# Changes to an antibody Fv against a bacterial J domain-containing protein

The target is a bacterial J domain-containing protein: MNHINRCYEILGLQPGVTLEQVKQAYRDLTMVWHPDRFSHNPRLQEKAQEELKKINEAYEVLKSSTFSASANTHSSSSASSTDERSDSQKTRQSNSY

Starting antibody Fv, numbered sequentially along each chain: VH: QVQLLQGGAGLLKPSETLSLTCAVYGGSVSSYLLSWIRQPPGKGLEWIGEIYPFVSPDYNPSLESRISISVDTSKNQVFLRVRFVTAADTAVYFCSGQNVTRSSIYALDIWGQGTMVTVSS VL: DIVMTQSPLSLPVTPGEPASISCRSSQSLLNSNGNNLLVWYLQKPGQAPHLLIYLASNRASGVPGRFSGSGSGTDFTLKISRVEVEDVGVYYCMQLYGISLTFGQGTKLEIK

In silico complex, binder last:
């Protein structure tokens, strides 16, 4: 929970917003913090690279945890075994994520 | 001026793997959220997926099981693979990108010229 | 996925006359910043699509002033005030609101 909440905070979001809003925020922040926008200032460029890394990691975490918490989470890449959880969709929560 | 240059095989047999490349010239692959889009002959545009360096791709859910997109920043290239192709995969394939260093444009604003891929029946 | 529906799908016009293309989305494209995440493209025969309008109403660089975009939420319109022969092609709307990007079916503009 604290790690998830920090990921929302990094993206400037409240916890529980839709995955669509998460992606939009991610897209906006990659434009704000792109290191090439700071090529005139090496210190700011280094900070921008660090911020972009945090933004990328936060998006990755929220993509995974939102899918895990949703009935739409199908574990398409993480469940490659044929017999892993026969009830992998037991919670079928509706989520338009 | 930045250009997207596409490469890869254009004629395949059923069950083969489609492999396409998109190279960025005059700029960096890191400056773009890059997408693959396809267009069957005489039909509309279908988004396949998008990638940014160091983040897993986002895929069109209807295609996801056979598709992989990857990026190699050292080669300044993005790749598309489509496994187990059929005649339904015959299309022109485009790479396209949203420039993330330009704050005012929220669009796929640069396009490759496309690669025609034909899967024999 | 957000479904994008264009009308008409075929649009024959006489040069010099206006043209109008509708695009409707299955959900609002208005984001929290007040921007409509909708784009218009023109694909001329044998070419890749090229950007006409972004954020529903902003003309891209080099696009003639006869093109304008309008609308908000779920309903959007592309207008050409006076069609020229060079405007022939297929027009697509596309949304960037969702995780998946989706296109309308296309509107083929032809000279009568």

All structures and outcomes here come from computational prediction, not measurement, and real binding may differ.

## 1. Heavy L33A/D58E/Y106P

Our model suggests that heavy L33A/D58E/Y106P hinders recognition of the target. In the parent sequence, meaning the best design so far, heavy Leu33 rests on target Arg27. Heavy Asp58 forms salt bridges with target Lys23 and Lys63 and hydrogen bonds to Tyr59, while heavy Tyr106 lies against target Arg27 and Met31 and hydrogen bonds to Asp28.

The candidate cannot be placed reliably. Alanine and proline remove packing surface and glutamate extends the charge's reach, so any of them could contribute. The changes are dropped.

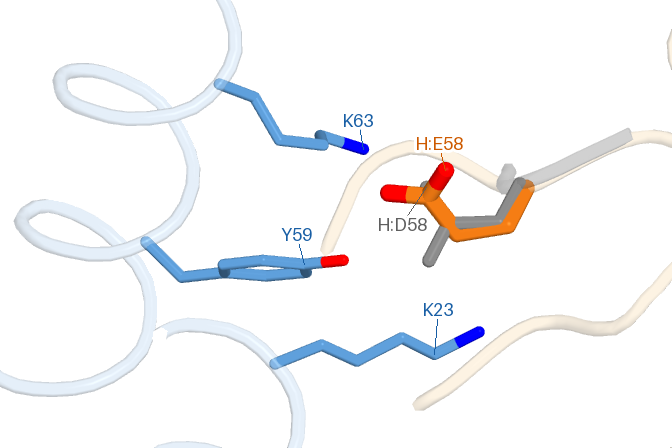
Heavy D58E overlaid on the parent pose, with the old side chain gray, the new one orange, and target Lys23, Tyr59 and Lys63 blue. Each close-up shows one of several predicted models, with close polar atoms joined by dashes; the text goes by what most predictions agree on, which may be fewer bonds.

## 2. Heavy L33M/S104F

In this binder, heavy L33M/S104F is predicted to boost binding greatly. Where heavy Leu33 in CDR-H1 meets only target Arg27, methionine also reaches Tyr26 and Thr30. Heavy position 104 in CDR-H3 has no lasting contact as serine or phenylalanine. A longer, flexible side chain fitting along the target helix is a plausible explanation, though neither change is tested alone. Both enter the parent sequence.

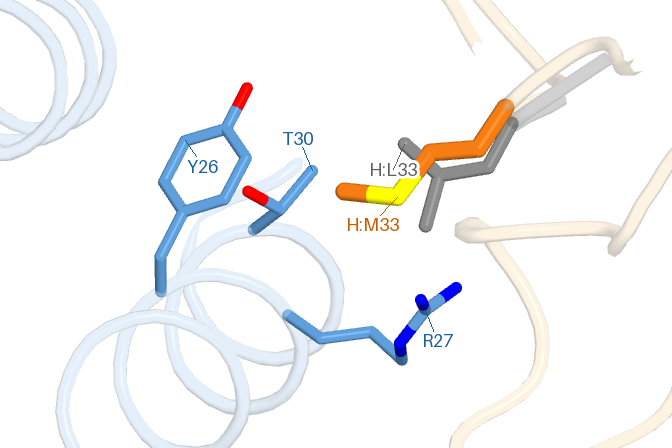
Heavy L33M with target Tyr26, Arg27 and Thr30.

## 3. Heavy S30A/M33G and light L101G

It seems from the prediction that heavy S30A/M33G with light L101G is highly unfavorable to binding. In the parent sequence, the heavy Ser30 backbone hydrogen bonds to target His34, heavy Met33 lies along the helix, and light Leu101 grazes target Arg27. No dependable pose emerges for the candidate. Alanine could keep a backbone bond, so the glycines, which remove packing and loosen loops, are the likelier causes. The parent sequence stands.

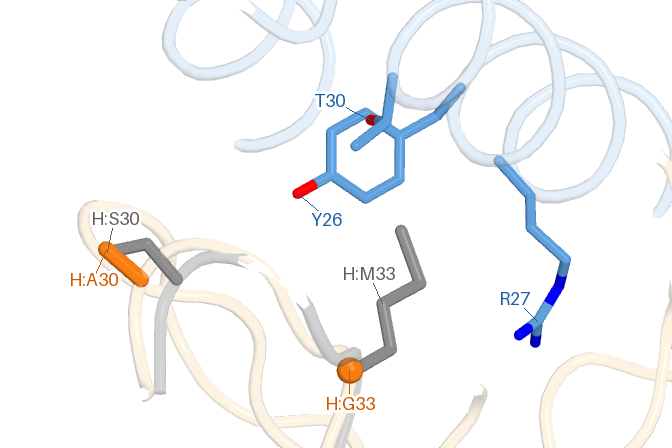
Heavy S30A/M33G overlaid on the parent pose, with target Tyr26, Arg27 and Thr30.

## 4. Heavy S56Y/Q98Y

Predicted engagement of the target by the heavy S56Y/Q98Y candidate wanes sharply. Heavy Ser56 in CDR-H2 hydrogen bonds to target Glu60 and Lys63 through both backbone and side chain, and heavy Gln98 in CDR-H3 rests on and hydrogen bonds to target Arg27. With tyrosines in their place, the binding mode is uncertain. The rings may be too bulky for one or both sites, and neither is kept.

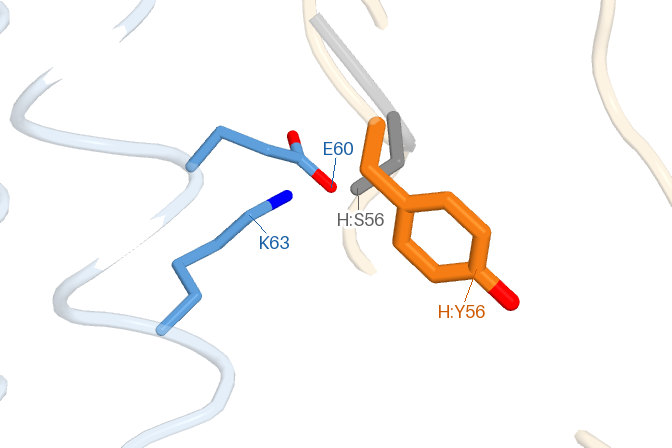
Heavy S56Y overlaid on the parent pose, with target Glu60 and Lys63.

## 5. Heavy Y106N

Heavy Y106N amounts to a predicted setback. The tyrosine covers target Arg27, Asp28 and Met31 and hydrogen bonds to Asp28, whereas asparagine only brushes them. A hydrogen bond from light Gln27 to target Glu20 also disappears. Asparagine is polar but probably lacks the ring's reach and broad surface, so tyrosine stays.

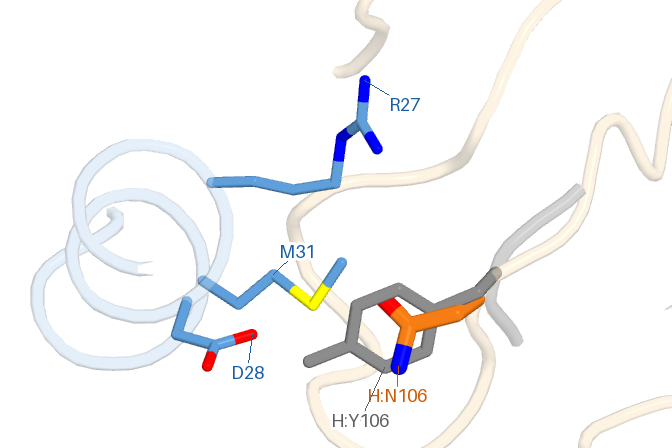
Heavy Y106N with target Arg27, Asp28 and Met31.

## 6. Heavy Y52L/D58W

The binder bearing heavy Y52L/D58W is expected to engage the target far less tightly than the parent sequence does. Heavy Tyr52 sits against target Thr30 and hydrogen bonds to His34, a bond that a leucine side chain cannot make. Tryptophan at heavy 58 removes the charge paired with target Lys23 and Lys63. Either loss could matter, but the candidate has no trustworthy pose to inspect. It is set aside.

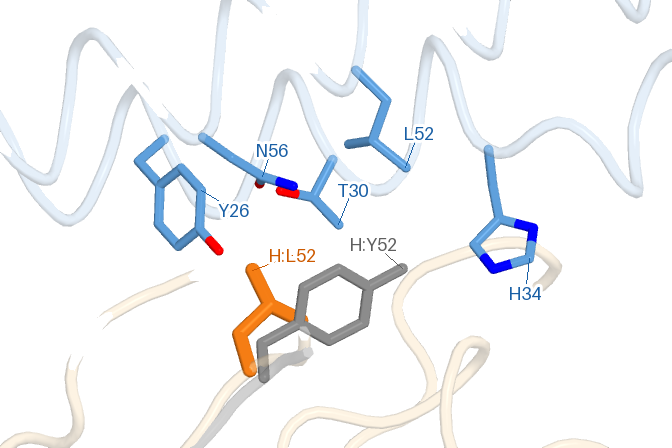
Heavy Y52L overlaid on the parent pose, with target Tyr26, Thr30, His34, Leu52 and Asn56.

## 7. Heavy Q98L

Our model suggests that heavy Q98L enhances recognition of the target. Leucine gives up glutamine's hydrogen bond and packing with target Arg27 and settles against Met31. Heavy Glu50 also loses its salt bridge to target Arg27. Nonpolar contact with the methionine apparently outweighs these polar losses, and leucine may fit where the larger tyrosine of candidate 4 does not. The change joins the parent sequence.

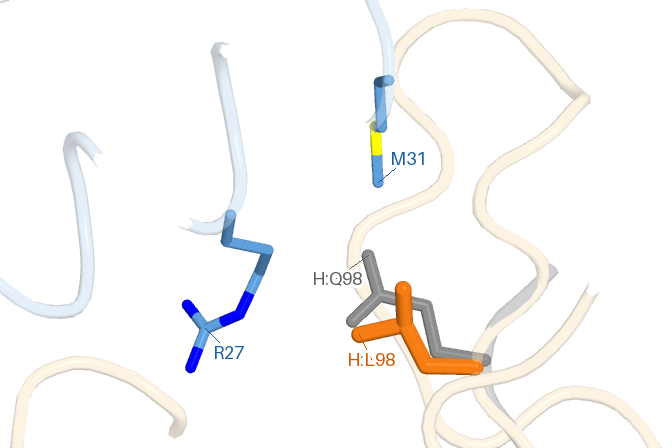
Heavy Q98L with target Arg27 and Met31.

## 8. Heavy P53S

In this binder, heavy P53S reduces predicted binding. Proline and serine both make only glancing contact with target Asn56, but the binder shifts. Heavy Tyr52 loses its hydrogen bond to target His34, while heavy Ser103 gains one to target Arg37. The rigid proline may shape CDR-H2 so that its neighbor is well placed, and it is retained.

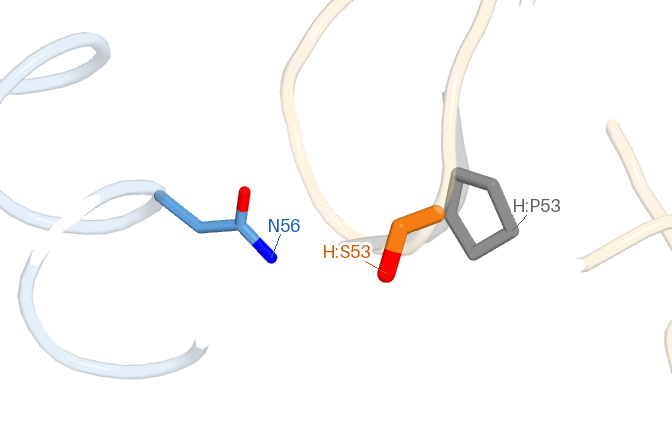
Heavy P53S with target Asn56.

## 9. Light N31Y

Light N31Y, when placed in the parent sequence, seems strongly unfavorable to modelled binding. The CDR-L1 asparagine skims target Gln24, whereas tyrosine lies against target Pro42 and hydrogen bonds to Glu46. Those residues are outside the parent sequence's site, and the new contacts do not by themselves explain the loss. The change is dropped.

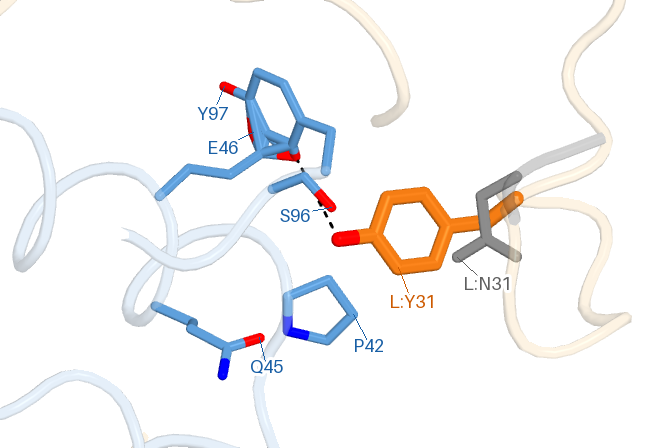
Light N31Y with the parent overlaid on the new pose, showing target Pro42, Gln45, Glu46, Ser96 and Tyr97.

## 10. Heavy F54S/D58Y and light G98R

With heavy F54S/D58Y and light G98R, computed engagement of the target falls steeply. The binder adopts another pose, in which heavy 58 leaves target Lys23, Tyr59 and Lys63 for Asn41, Pro42 and Arg43. Heavy 54 loses its faint contact with target Asn56, and light 98 goes from grazing target Glu20 and Lys23 to grazing His40. Losing the aspartate's charge may contribute, though its effect is not isolated. None is kept.

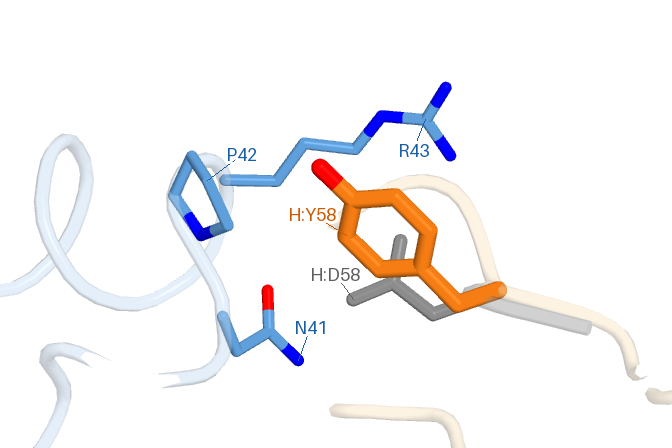
Heavy D58Y with the parent overlaid on the new pose, showing target Asn41, Pro42 and Arg43.

## 11. Heavy Y106R and light L37I

The prediction for heavy Y106R with light L37I is a setback. Heavy Tyr106 engages target Arg27, Asp28 and Met31, and light Leu37 rests on target Gln24, but neither replacement holds a stable contact. As the binder shifts, heavy Ile105 meets target Met31, light Gly98 gains a backbone hydrogen bond to target Arg27, and light Ile99 loses one to target Lys23. The gains apparently do not cover the losses, and the parent sequence stands.

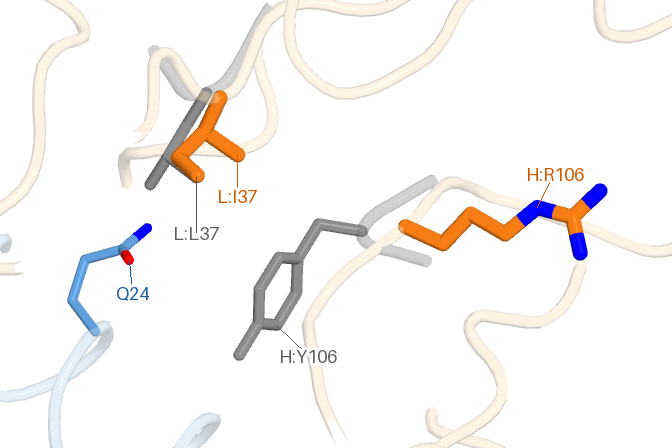
Heavy Y106R and light L37I with the parent overlaid on the new pose, showing target Gln24.

## 12. Heavy S103D and light L96H/Y97W

The binder bearing heavy S103D and light L96H/Y97W is predicted to engage the target more tightly than the parent sequence does. Heavy Ser103 scarcely reaches target Arg37, while aspartate forms a salt bridge with it. In CDR-L3, light His96 keeps the backbone hydrogen bond to target Arg27 and adds packing there. Light Trp97 still covers target Glu20 and keeps the backbone bond to Gln24, but no longer lies against that glutamine.

Elsewhere, heavy Phe104 now meets target Asp28, and light Gly98 gains a backbone bond to target Arg27. Light Leu37 leaves target Gln24, and light Ile99 loses its backbone bond to target Lys23. The new charge pair and closer fit around Arg27 may share the credit. All three changes carry forward.

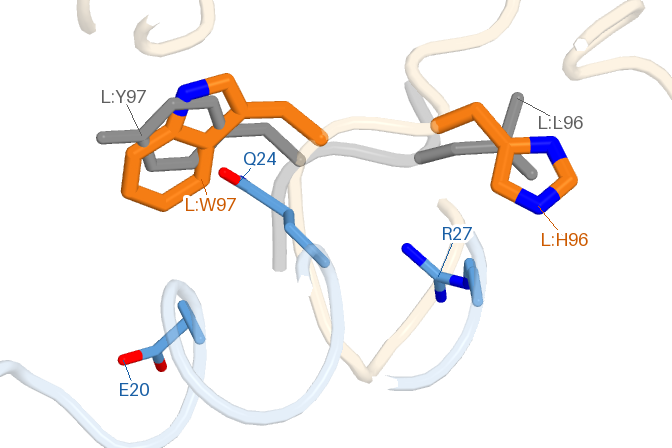
Light L96H/Y97W with target Glu20, Gln24 and Arg27.

## 13. Heavy E50Q

Our model suggests that heavy E50Q severely hinders recognition of the target. Heavy Glu50 forms a salt bridge with target Lys23, and the glutamine candidate finds no convincing placement. Because glutamine is nearly the same size but neutral, the negative charge is probably what matters. Glutamate stays.

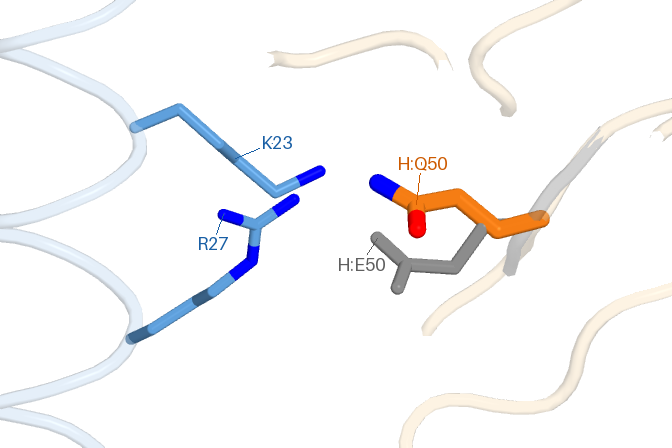
Heavy E50Q overlaid on the parent pose, with target Lys23 and Arg27.

## 14. Light G98F

In this binder, light G98F is expected to reduce binding greatly. The glycine backbone hydrogen bonds to target Arg27, whereas phenylalanine has no persistent contact and the binder sits differently. Like arginine in candidate 10, the large side chain may crowd the interface or disfavor a loop shape that glycine allows. The change is dropped.

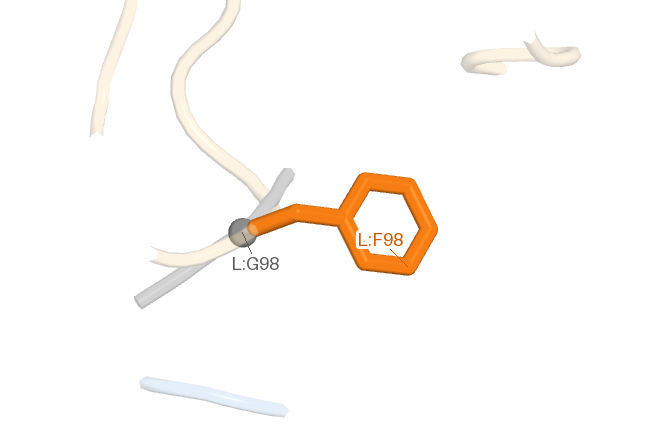
Light G98F with the parent overlaid on the new pose and no target residue near enough to draw.

## 15. Heavy Y106R

It seems that heavy Y106R, placed alone in the current parent sequence, is very unfavorable to predicted binding. Arginine turns the hydrogen bond with target Asp28 into a salt bridge but forfeits the packing against Arg27 and Met31. Heavy Val100 gains contact with target His34, and heavy Thr101 gains a backbone bond to target Arg37. Together with the asparagine result, this suggests that the ring's packing is worth more than a charge pair here. Tyrosine is retained.

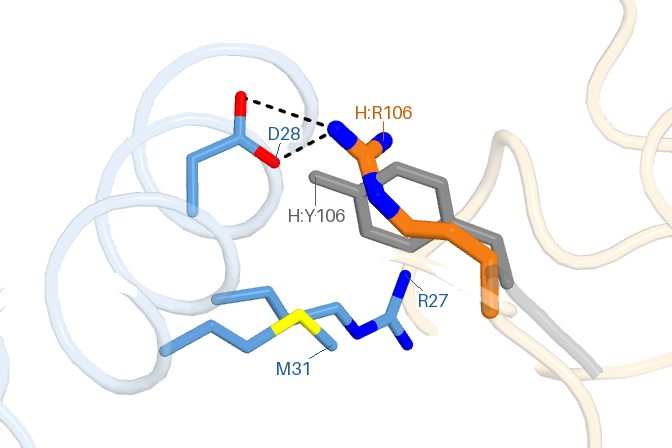
Heavy Y106R with target Arg27, Asp28 and Met31.

## 16. Heavy D103P

Modelled engagement of the target by the heavy D103P candidate wanes. The salt bridge to target Arg37 is lost, and proline makes no consistent contact in return. This supports a role for the aspartate in candidate 12, although proline may also distort CDR-H3. The parent sequence is unchanged.

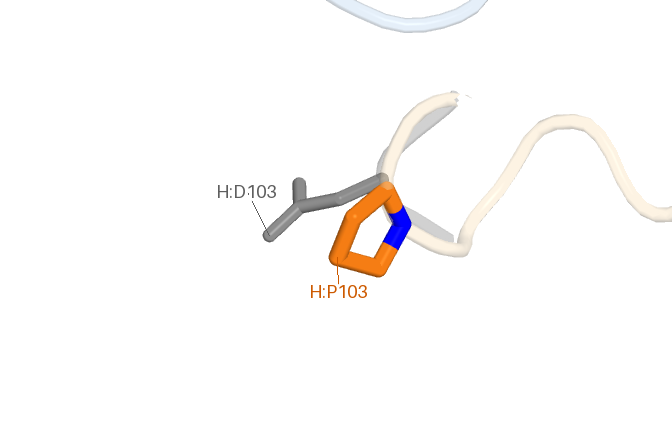
Heavy D103P with the parent overlaid on the new pose and no target residue within drawing range.

## 17. Heavy Y52L/S56N/R102L

Heavy Y52L/S56N/R102L comes out as a large predicted setback. In the parent sequence, heavy Tyr52 engages target Thr30 and His34, heavy Ser56 bonds to target Glu60 and Lys63, and heavy Arg102 only brushes target Met31 and Arg37. The candidate's pose is unresolved. Disrupted CDR-H2 hydrogen bonds would fit candidates 4 and 6, but no single change can be blamed. None is kept.

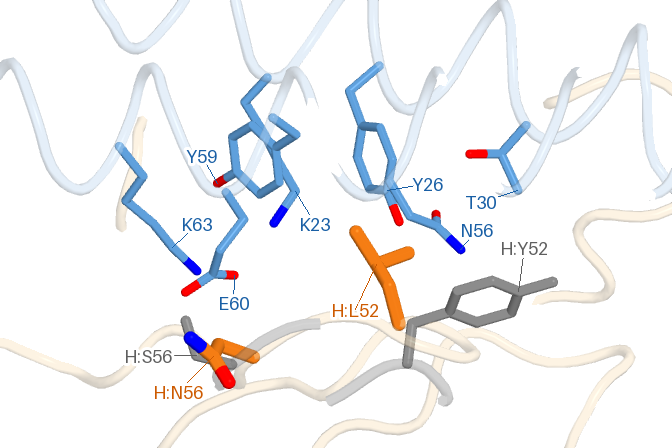
Heavy Y52L/S56N overlaid on the parent pose, with target Lys23, Tyr26, Thr30, Asn56, Tyr59, Glu60 and Lys63.

## Final design and what the target favors

Candidate 12 is the best overall, carrying heavy L33M/Q98L/S103D/S104F and light L96H/Y97W. It is predicted to bind far better than the starting design, through a confidently modelled interface.

Final sequence: VH: QVQLLQGGAGLLKPSETLSLTCAVYGGSVSSYMLSWIRQPPGKGLEWIGEIYPFVSPDYNPSLESRISISVDTSKNQVFLRVRFVTAADTAVYFCSGLNVTRDFIYALDIWGQGTMVTVSS VL: DIVMTQSPLSLPVTPGEPASISCRSSQSLLNSNGNNLLVWYLQKPGQAPHLLIYLASNRASGVPGRFSGSGSGTDFTLKISRVEVEDVGVYYCMQHWGISLTFGQGTKLEIK

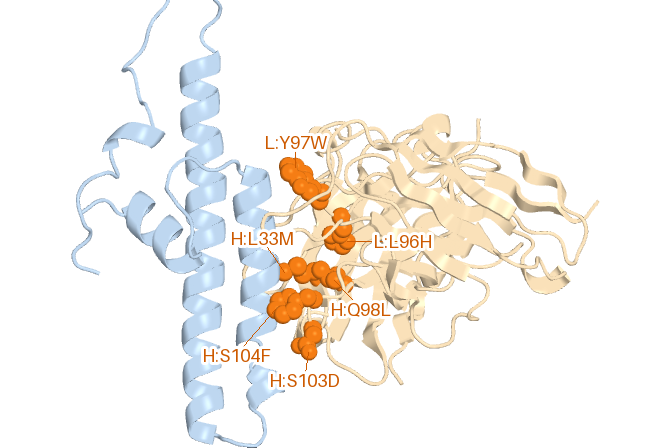
The final complex, with the target pale blue, the binder pale orange, and side chains that differ from the start as orange spheres.

The predictions favor acidic side chains facing the target's basic residues: heavy Glu50 at Lys23, heavy Asp58 at Lys23 and Lys63, and heavy Asp103 at Arg37. Along the target helix from Tyr26 to Val32, they favor nonpolar and aromatic packing from heavy Met33, Leu98, Val100, Phe104 and Tyr106. Light Trp97 and Ile99 extend this cover toward target Glu20.

Hydrogen bonds complete the modelled interface. Heavy Ser30 and Tyr52 hold target His34, the small heavy Ser56 holds target Glu60 and Lys63, and the backbones of light His96 and Gly98 hold target Arg27.

Single changes argue against neutralizing heavy Glu50, trading the heavy Tyr106 ring for a polar or charged group, replacing heavy Pro53, putting proline at heavy 103, or adding an aromatic ring at light 31 or 98. Less directly, combined changes suggest that the predictions also disfavor shrinking heavy 33, replacing heavy Tyr52, or enlarging heavy 56 or 58.